Mutating an antibody Fv against a Streptomyces DUF4129 protein

The target was a DUF4129 domain-containing protein from Streptomyces.

Target sequence: MALLLRALEEALCRYWQGRKPQLARCPPHAQALCLESYADPDTARRWSATWAGLSRACHYHGYELAPTHAELCAWRDDVERVIGALAPRTR

Starting Fv, numbered sequentially along each chain: VH: EVKLLESGPGLVQPSQTLSLTCTVSGFSLEYSLISWVRQPPGKGLEWIAAIIDDDNKFYNSALKSRLSINRDTSKSQVFLKMNSLQTEDTAIYFCTRDDDDQLGLYWGPGTMVTVSS VL: DIQMTQSPPSLSASLGDKVTITCQASQDIFDNLAWYQQKPGKAPRQLIRYASELALGTPSRFSGSGSGRDFSFSISNVASEDIASYYCLQDVDKITFGAGTKLEIK

All structures and outcomes here are model predictions, with no experimental testing behind them.

VL D93→S against the starting design was a predicted tie. The aspartate in CDR-L3 sat near target E36, a like charge, and serine removed that pairing while keeping the backbone hydrogen bond to target H29. Any repulsion was apparently cheap, and the start remained the running best.

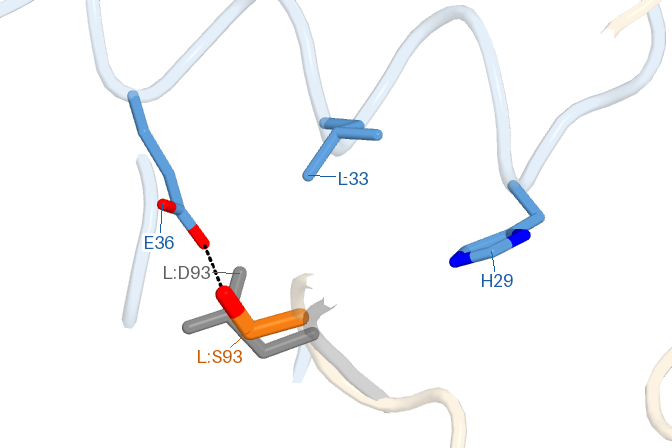
VL D93→S near target H29, L33 and E36, with the old side chain gray, the new one orange and target residues blue. These views use one predicted model apiece and draw its polar contacts as dashes; a bond that most other predictions lack is treated as absent in the text.

Relative to the running best, VL S52→D was predicted to bind about the same. The CDR-L2 serine only grazed target Y60, whereas aspartate formed a salt bridge with target R56 and a hydrogen bond with H61. It also approached target E64, and that repulsion may have cancelled the gains. The mutation was not kept.

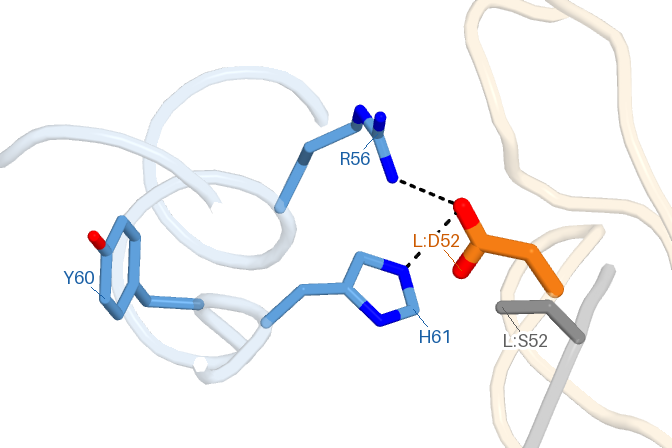
VL S52→D with target R56, Y60 and H61.

Following VH I52→F, VH Q102→W and VL F30→L, predicted binding fell sharply. The original residues had rested against target A30 and C34, H29, and A49, A52 and G53, respectively. The variant had no reliable pose, so crowding by the new rings, or losing the VL ring, is only a guess.

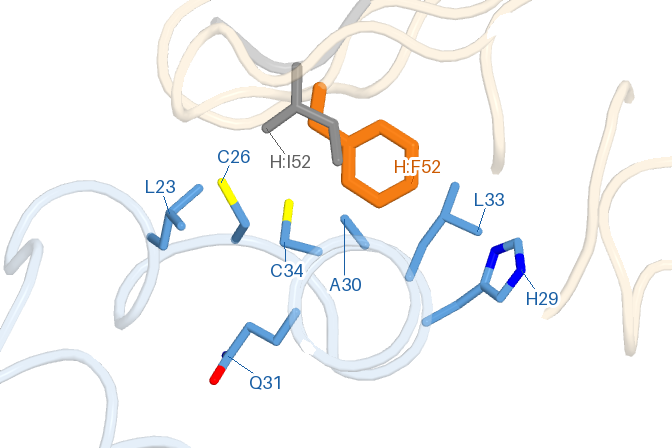
VH I52→F placed on the earlier design's pose, near target C26, A30, L33 and C34.

The binder carrying VL S52→I was predicted to match the running best. Serine's faint touch on target Y60 gave way to no consistent contact, so the extra hydrophobic bulk seemed to find nothing to cover.

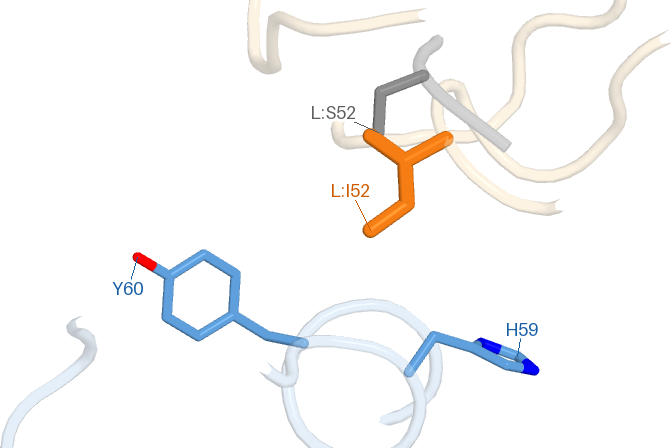
VL S52→I beside target H59 and Y60.

In the computational screen, VH E30→T with VL V92→I and VL D93→G was predicted to leave binding about unchanged. VH E30 had only skimmed target Q22, and neither VH T30 nor VL I92 engaged the target steadily. The glycine kept the hydrogen bond to target H29, as a backbone bond needs no side chain. VH L33 also reached that histidine, but the set was not kept.

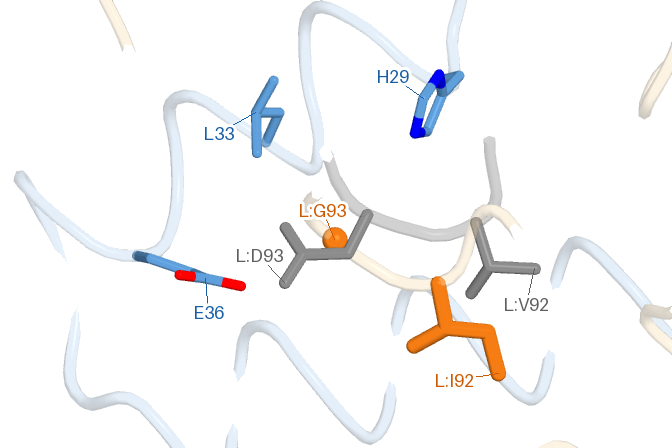
VL D93→G and VL V92→I near target H29, L33 and E36.

Carrying VH Y31→G, VH I52→V and VL D91→S, the binder was expected to bind like the running best. Glycine gave up the tyrosine's packing against target Q22 and R25 and its hydrogen bond to R25. Valine kept target C34 but lost A30, and serine only brushed target H29, where aspartate had made a backbone hydrogen bond. The contacts do not explain why these losses cost so little.

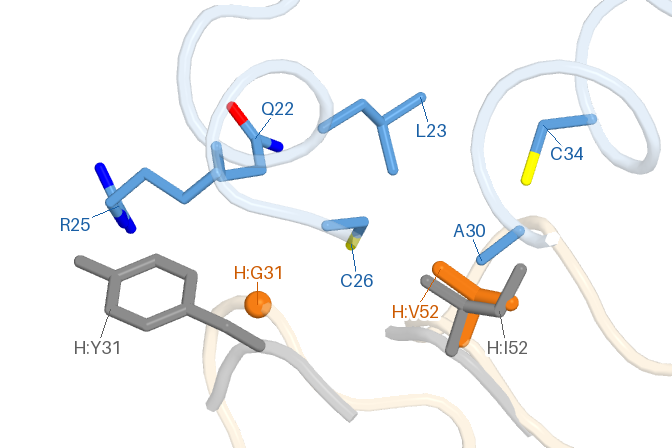
VH I52→V and VH Y31→G with target Q22, R25, A30 and C34.

VH Y31→V, VH F58→L and VL K94→Y versus the running best: predicted advantage to the running best. This removed the rings covering target Q22 and R25 and target L33 and C34, and put one where lysine had hardly reached target L33. No trustworthy pose emerged. Since VH Y31 had just been removed in a tie, the other two mutations seemed likelier causes, though neither was isolated.

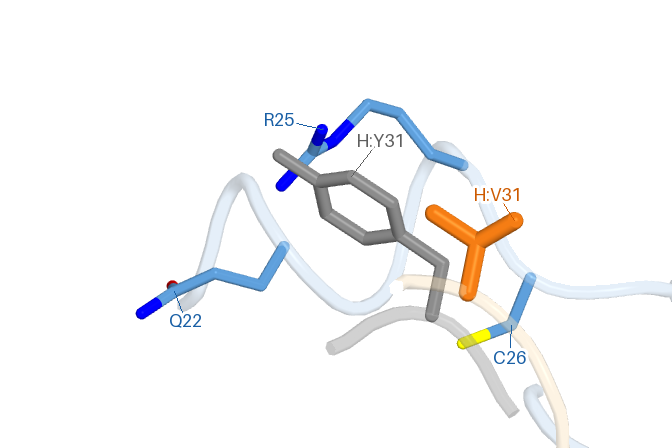
VH Y31→V beside target Q22, R25 and C26.

Relative to the running best, the variant with VL Y50→F, VL E53→I and VL D91→S was predicted to bind far better, and took its place. In CDR-L2, the tyrosine had leaned on target H59, while phenylalanine settled against W51, A52, S55 and R56. Isoleucine met target R56 and H59, where glutamate had made no steady contact. The serine kept the backbone bond to target H29 and also nestled against it.

Elsewhere, VH D98 reached target H29, VL D28 gained a backbone hydrogen bond to target R45, and VL F30 traded target A52 for R45. My inference is that a less polar CDR-L2 suited this helix face, where even arginine offers a greasy stalk, but the three mutations share the credit.

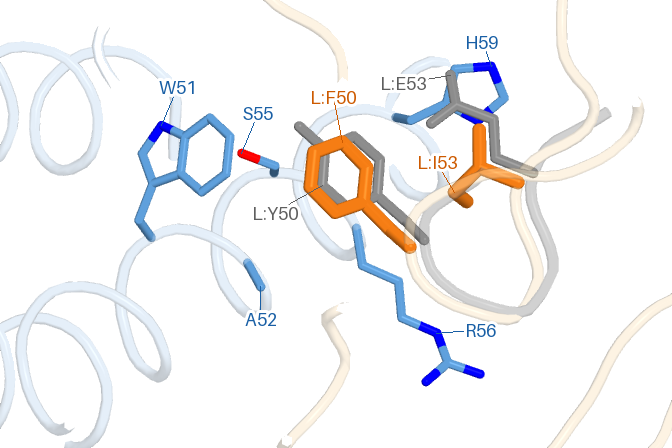
VL Y50→F and VL E53→I, with the old binder placed on the new pose, near target W51, A52, S55, R56 and H59.

Following VH I52→F, VH D100→Y and VL I53→D, modelled binding was greatly reduced, with no dependable pose. The isoleucines had covered target A30 and C34 and target R56 and H59, while the aspartate had only grazed target P27 and P28. Phenylalanine at VH 52 again accompanied a large loss, hinting at limited room, but charging VL 53 or enlarging VH 100 could also have been responsible.

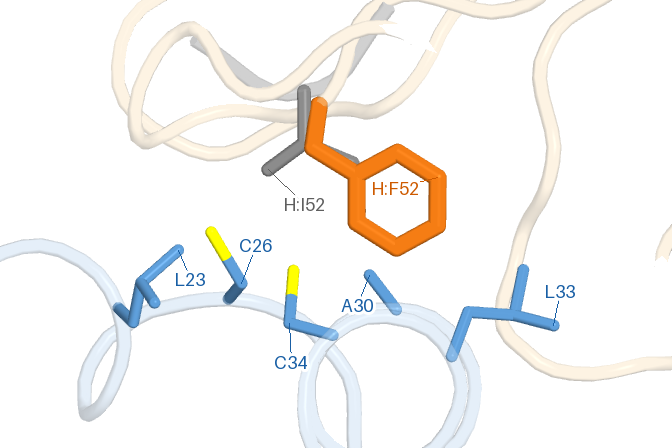
VH I52→F placed on the earlier design's pose, near target L23, C26, A30 and C34.

The binder carrying VH F58→L, VL D28→H and VL I53→R was predicted to underperform the running best by a wide margin. It could not be placed with confidence. At stake were the ring on target L33 and C34, the backbone bond to target R45, and the packing against target R56 and H59. Arginine beside target R56 could be repulsive, and VH F58→L had appeared in an earlier loss, but the causes cannot be separated.

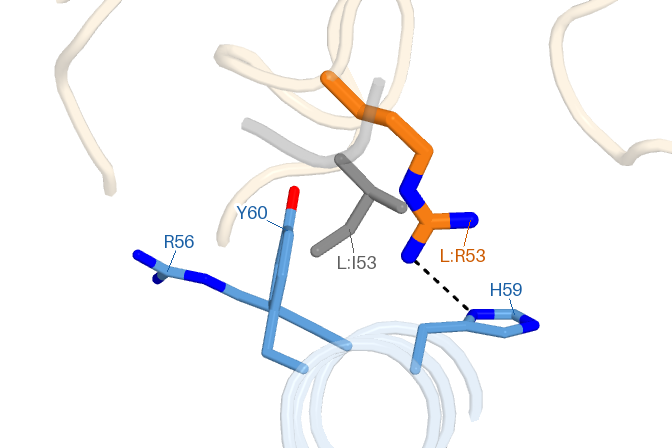
VL I53→R with target R56, H59 and Y60.

In the screen, VH I52→V, VH N56→D and VH D99→E together were predicted to strengthen binding, and all three entered the running best. The asparagine in CDR-H2 had simply touched target C34. Aspartate kept that contact, hydrogen-bonded to and packed against target Y38, and joined VH D53 and VH D55 in pairing with target K20. Valine held target C34 but lost A30, and VH 99 made no steady contact either way. The new aspartate was the most plausible contributor, though it was not tested alone.

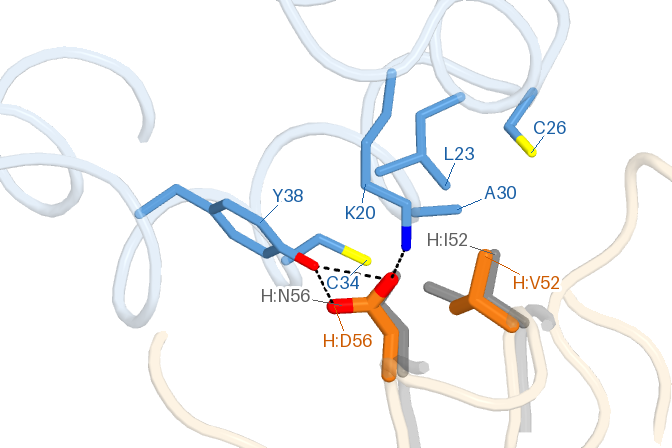
VH N56→D and VH I52→V with target K20, A30, C34 and Y38.

Carrying VH D101→Y, the binder was predicted to bind far worse than the running best. The CDR-H3 aspartate lay near target E9, so removing its charge might have looked helpful. Yet the variant had no credible pose, perhaps because the loop as it stood could not easily accommodate a ring.

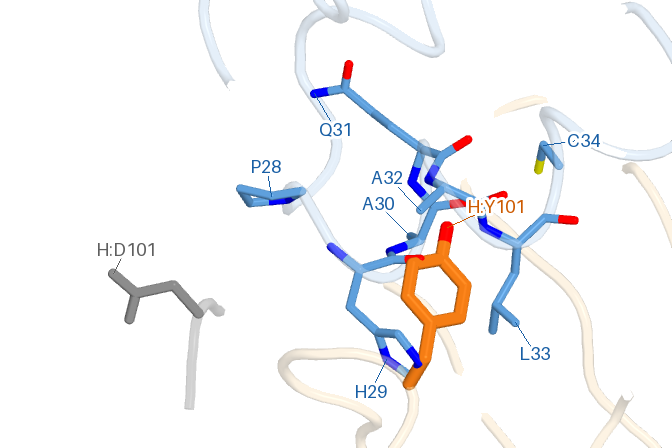
VH D101→Y placed on the earlier design's pose, near target P28, H29, A30 and L33.

VL I95→L versus the running best came out as a computed tie and was not kept. Isoleucine made no steady contact and leucine only brushed target H29, as might be expected for a conservative swap at the edge of the interface. A hydrogen bond from VL R49 to target H59 vanished at no evident cost.

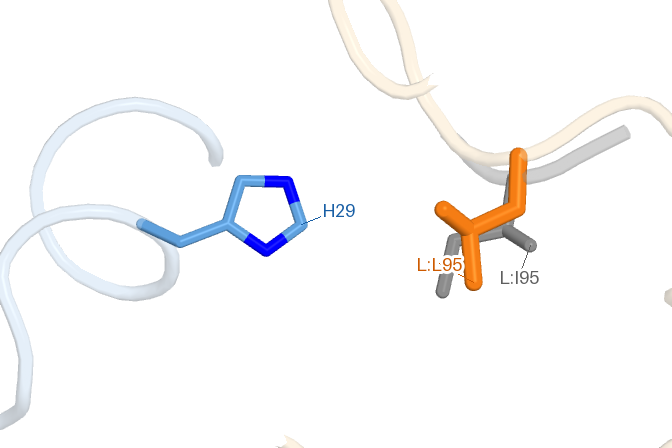
VL I95→L beside target H29.

Relative to the running best, the combination of VH D56→G, VH D101→E and VL N32→H was expected to bind far worse. Glycine lost target K20 and Y38 and scarcely reached C34, while VH V52 slid from target C34 to C26. The glutamate made no steady contact. Histidine pressed on target A52, which asparagine had only skimmed, and VL D31 lost that alanine. The VL R49 bond also went. Stripping VH 56 was the most visible damage, though not an isolated one.

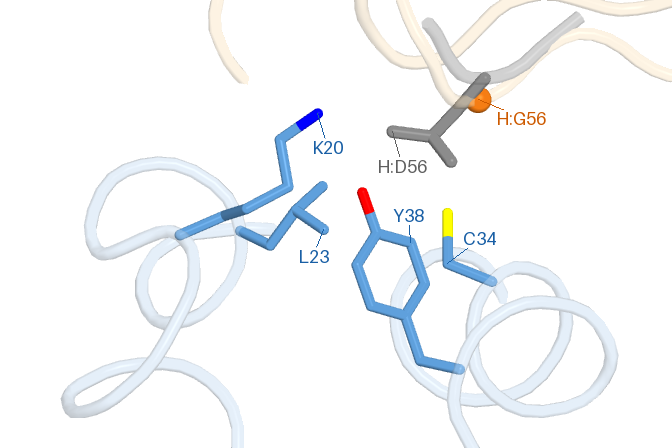
VH D56→G with target K20, L23, C34 and Y38.

Following VL V92→I, predicted binding was enhanced, making this the running best. Valine had barely reached target L33, whereas the longer isoleucine rested against target S48. VL D31 gained contact with target G53, and the VL R49 bond was again lost. The same mutation had made no steady contact in an earlier tied combination, so its value probably depended on the surrounding residues and pose.

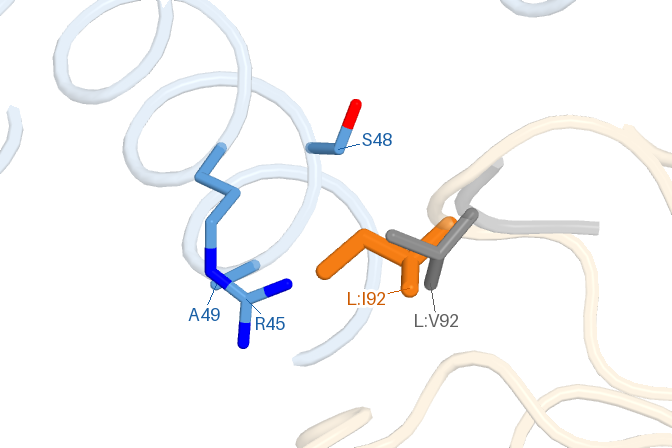
VL V92→I near target R45, S48 and A49.

The binder carrying VH D101→Y, VL D31→Q and VL S52→D was predicted to fall far short of the running best. VH D101 now lay against target W51, and tyrosine added H29. Glutamine gave up VL D31's salt bridge to target R56 and its packing on A52 and G53. VL D52 made its own bridge to R56, replacing serine's hydrogen bond, but VL F50 and VL G66 lost that arginine and VL Q27 lost target R45. The new bridge apparently could not compensate, although the tyrosine alone might account for the drop.

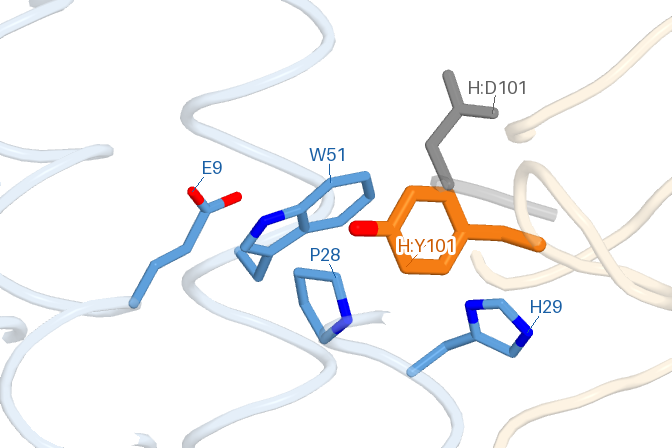
VH D101→Y with target E9, P28, H29 and W51.

In the screen, VH D101→Y with VH Q102→D and VL D93→S was predicted to leave binding roughly unchanged, and was not kept. Tyrosine again touched target H29 and W51, VH 102 made no steady contact, and serine removed the like charge near target E36. VL N32 gained a hydrogen bond to the backbone of target S48, while VL F50 lost target R56 and VL S91 lost its bond to target H29. Perhaps the neighboring aspartate replaced a charge the loop needed, but the contacts do not show that.

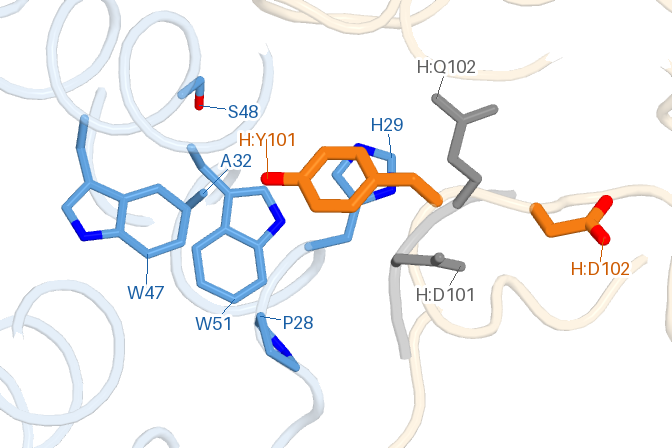
VH D101→Y and VH Q102→D near target P28, H29, S48 and W51.

Carrying VH D101→Y alone, the binder was predicted to bind far worse than the running best. The ring added target H29 to W51, but the pose shifted: VL D28 lost its backbone bond to target R45, and VL D31 left target A52 and G53. A local gain seemed to unseat CDR-L1. By comparison, VH Q102→D, VL D93→S or both had apparently offset the tyrosine's cost.

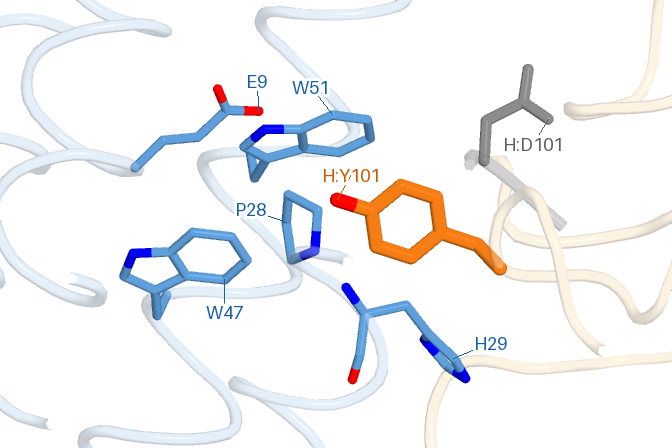
VH D101→Y, with the old binder placed on the new pose, near target E9, H29, W47 and W51.

The best design overall carried VH I52→V, N56→D and D99→E, plus VL Y50→F, E53→I, D91→S and V92→I. It was predicted to bind far better than the start, with a moderately confident interface.

Final sequence: VH: EVKLLESGPGLVQPSQTLSLTCTVSGFSLEYSLISWVRQPPGKGLEWIAAIVDDDDKFYNSALKSRLSINRDTSKSQVFLKMNSLQTEDTAIYFCTRDEDDQLGLYWGPGTMVTVSS VL: DIQMTQSPPSLSASLGDKVTITCQASQDIFDNLAWYQQKPGKAPRQLIRFASILALGTPSRFSGSGSGRDFSFSISNVASEDIASYYCLQSIDKITFGAGTKLEIK

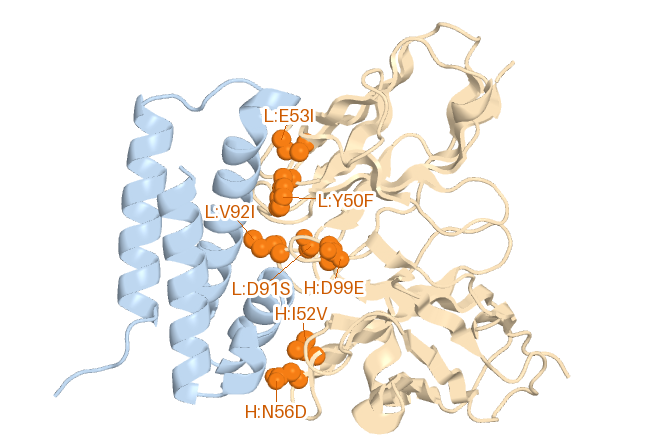
The final complex, with the target pale blue, the binder pale orange and side chains that differ from the start as orange spheres.

For this target, the predictions favored nonpolar side chains along the helix from S48 to H59: phenylalanine at VL 50, and isoleucine at VL 53 and VL 92. Target R56 was also held by the acidic VL D31 and by hydrogen bonds from VL S52 and the VL G66 backbone. On the other side, they favored aspartates at VH 53, 55 and 56 around target K20, with VH D56 also bonding to Y38. A modest aliphatic residue at VH 52 and a ring at VH 58 covered target A30, L33 and C34, and VH D98 and the VL S91 backbone bonded to target H29.

The clearest thing to avoid was tyrosine at VH 101 without compensating mutations. Phenylalanine at VH 52, leucine at VH 58, charge at VL 53 and removal of the aspartates at VH 56 or VL 31 were all disfavored, though only in combinations. Single changes at VL 52, 93 and 95 made little predicted difference, even when they added a salt bridge or removed a like charge.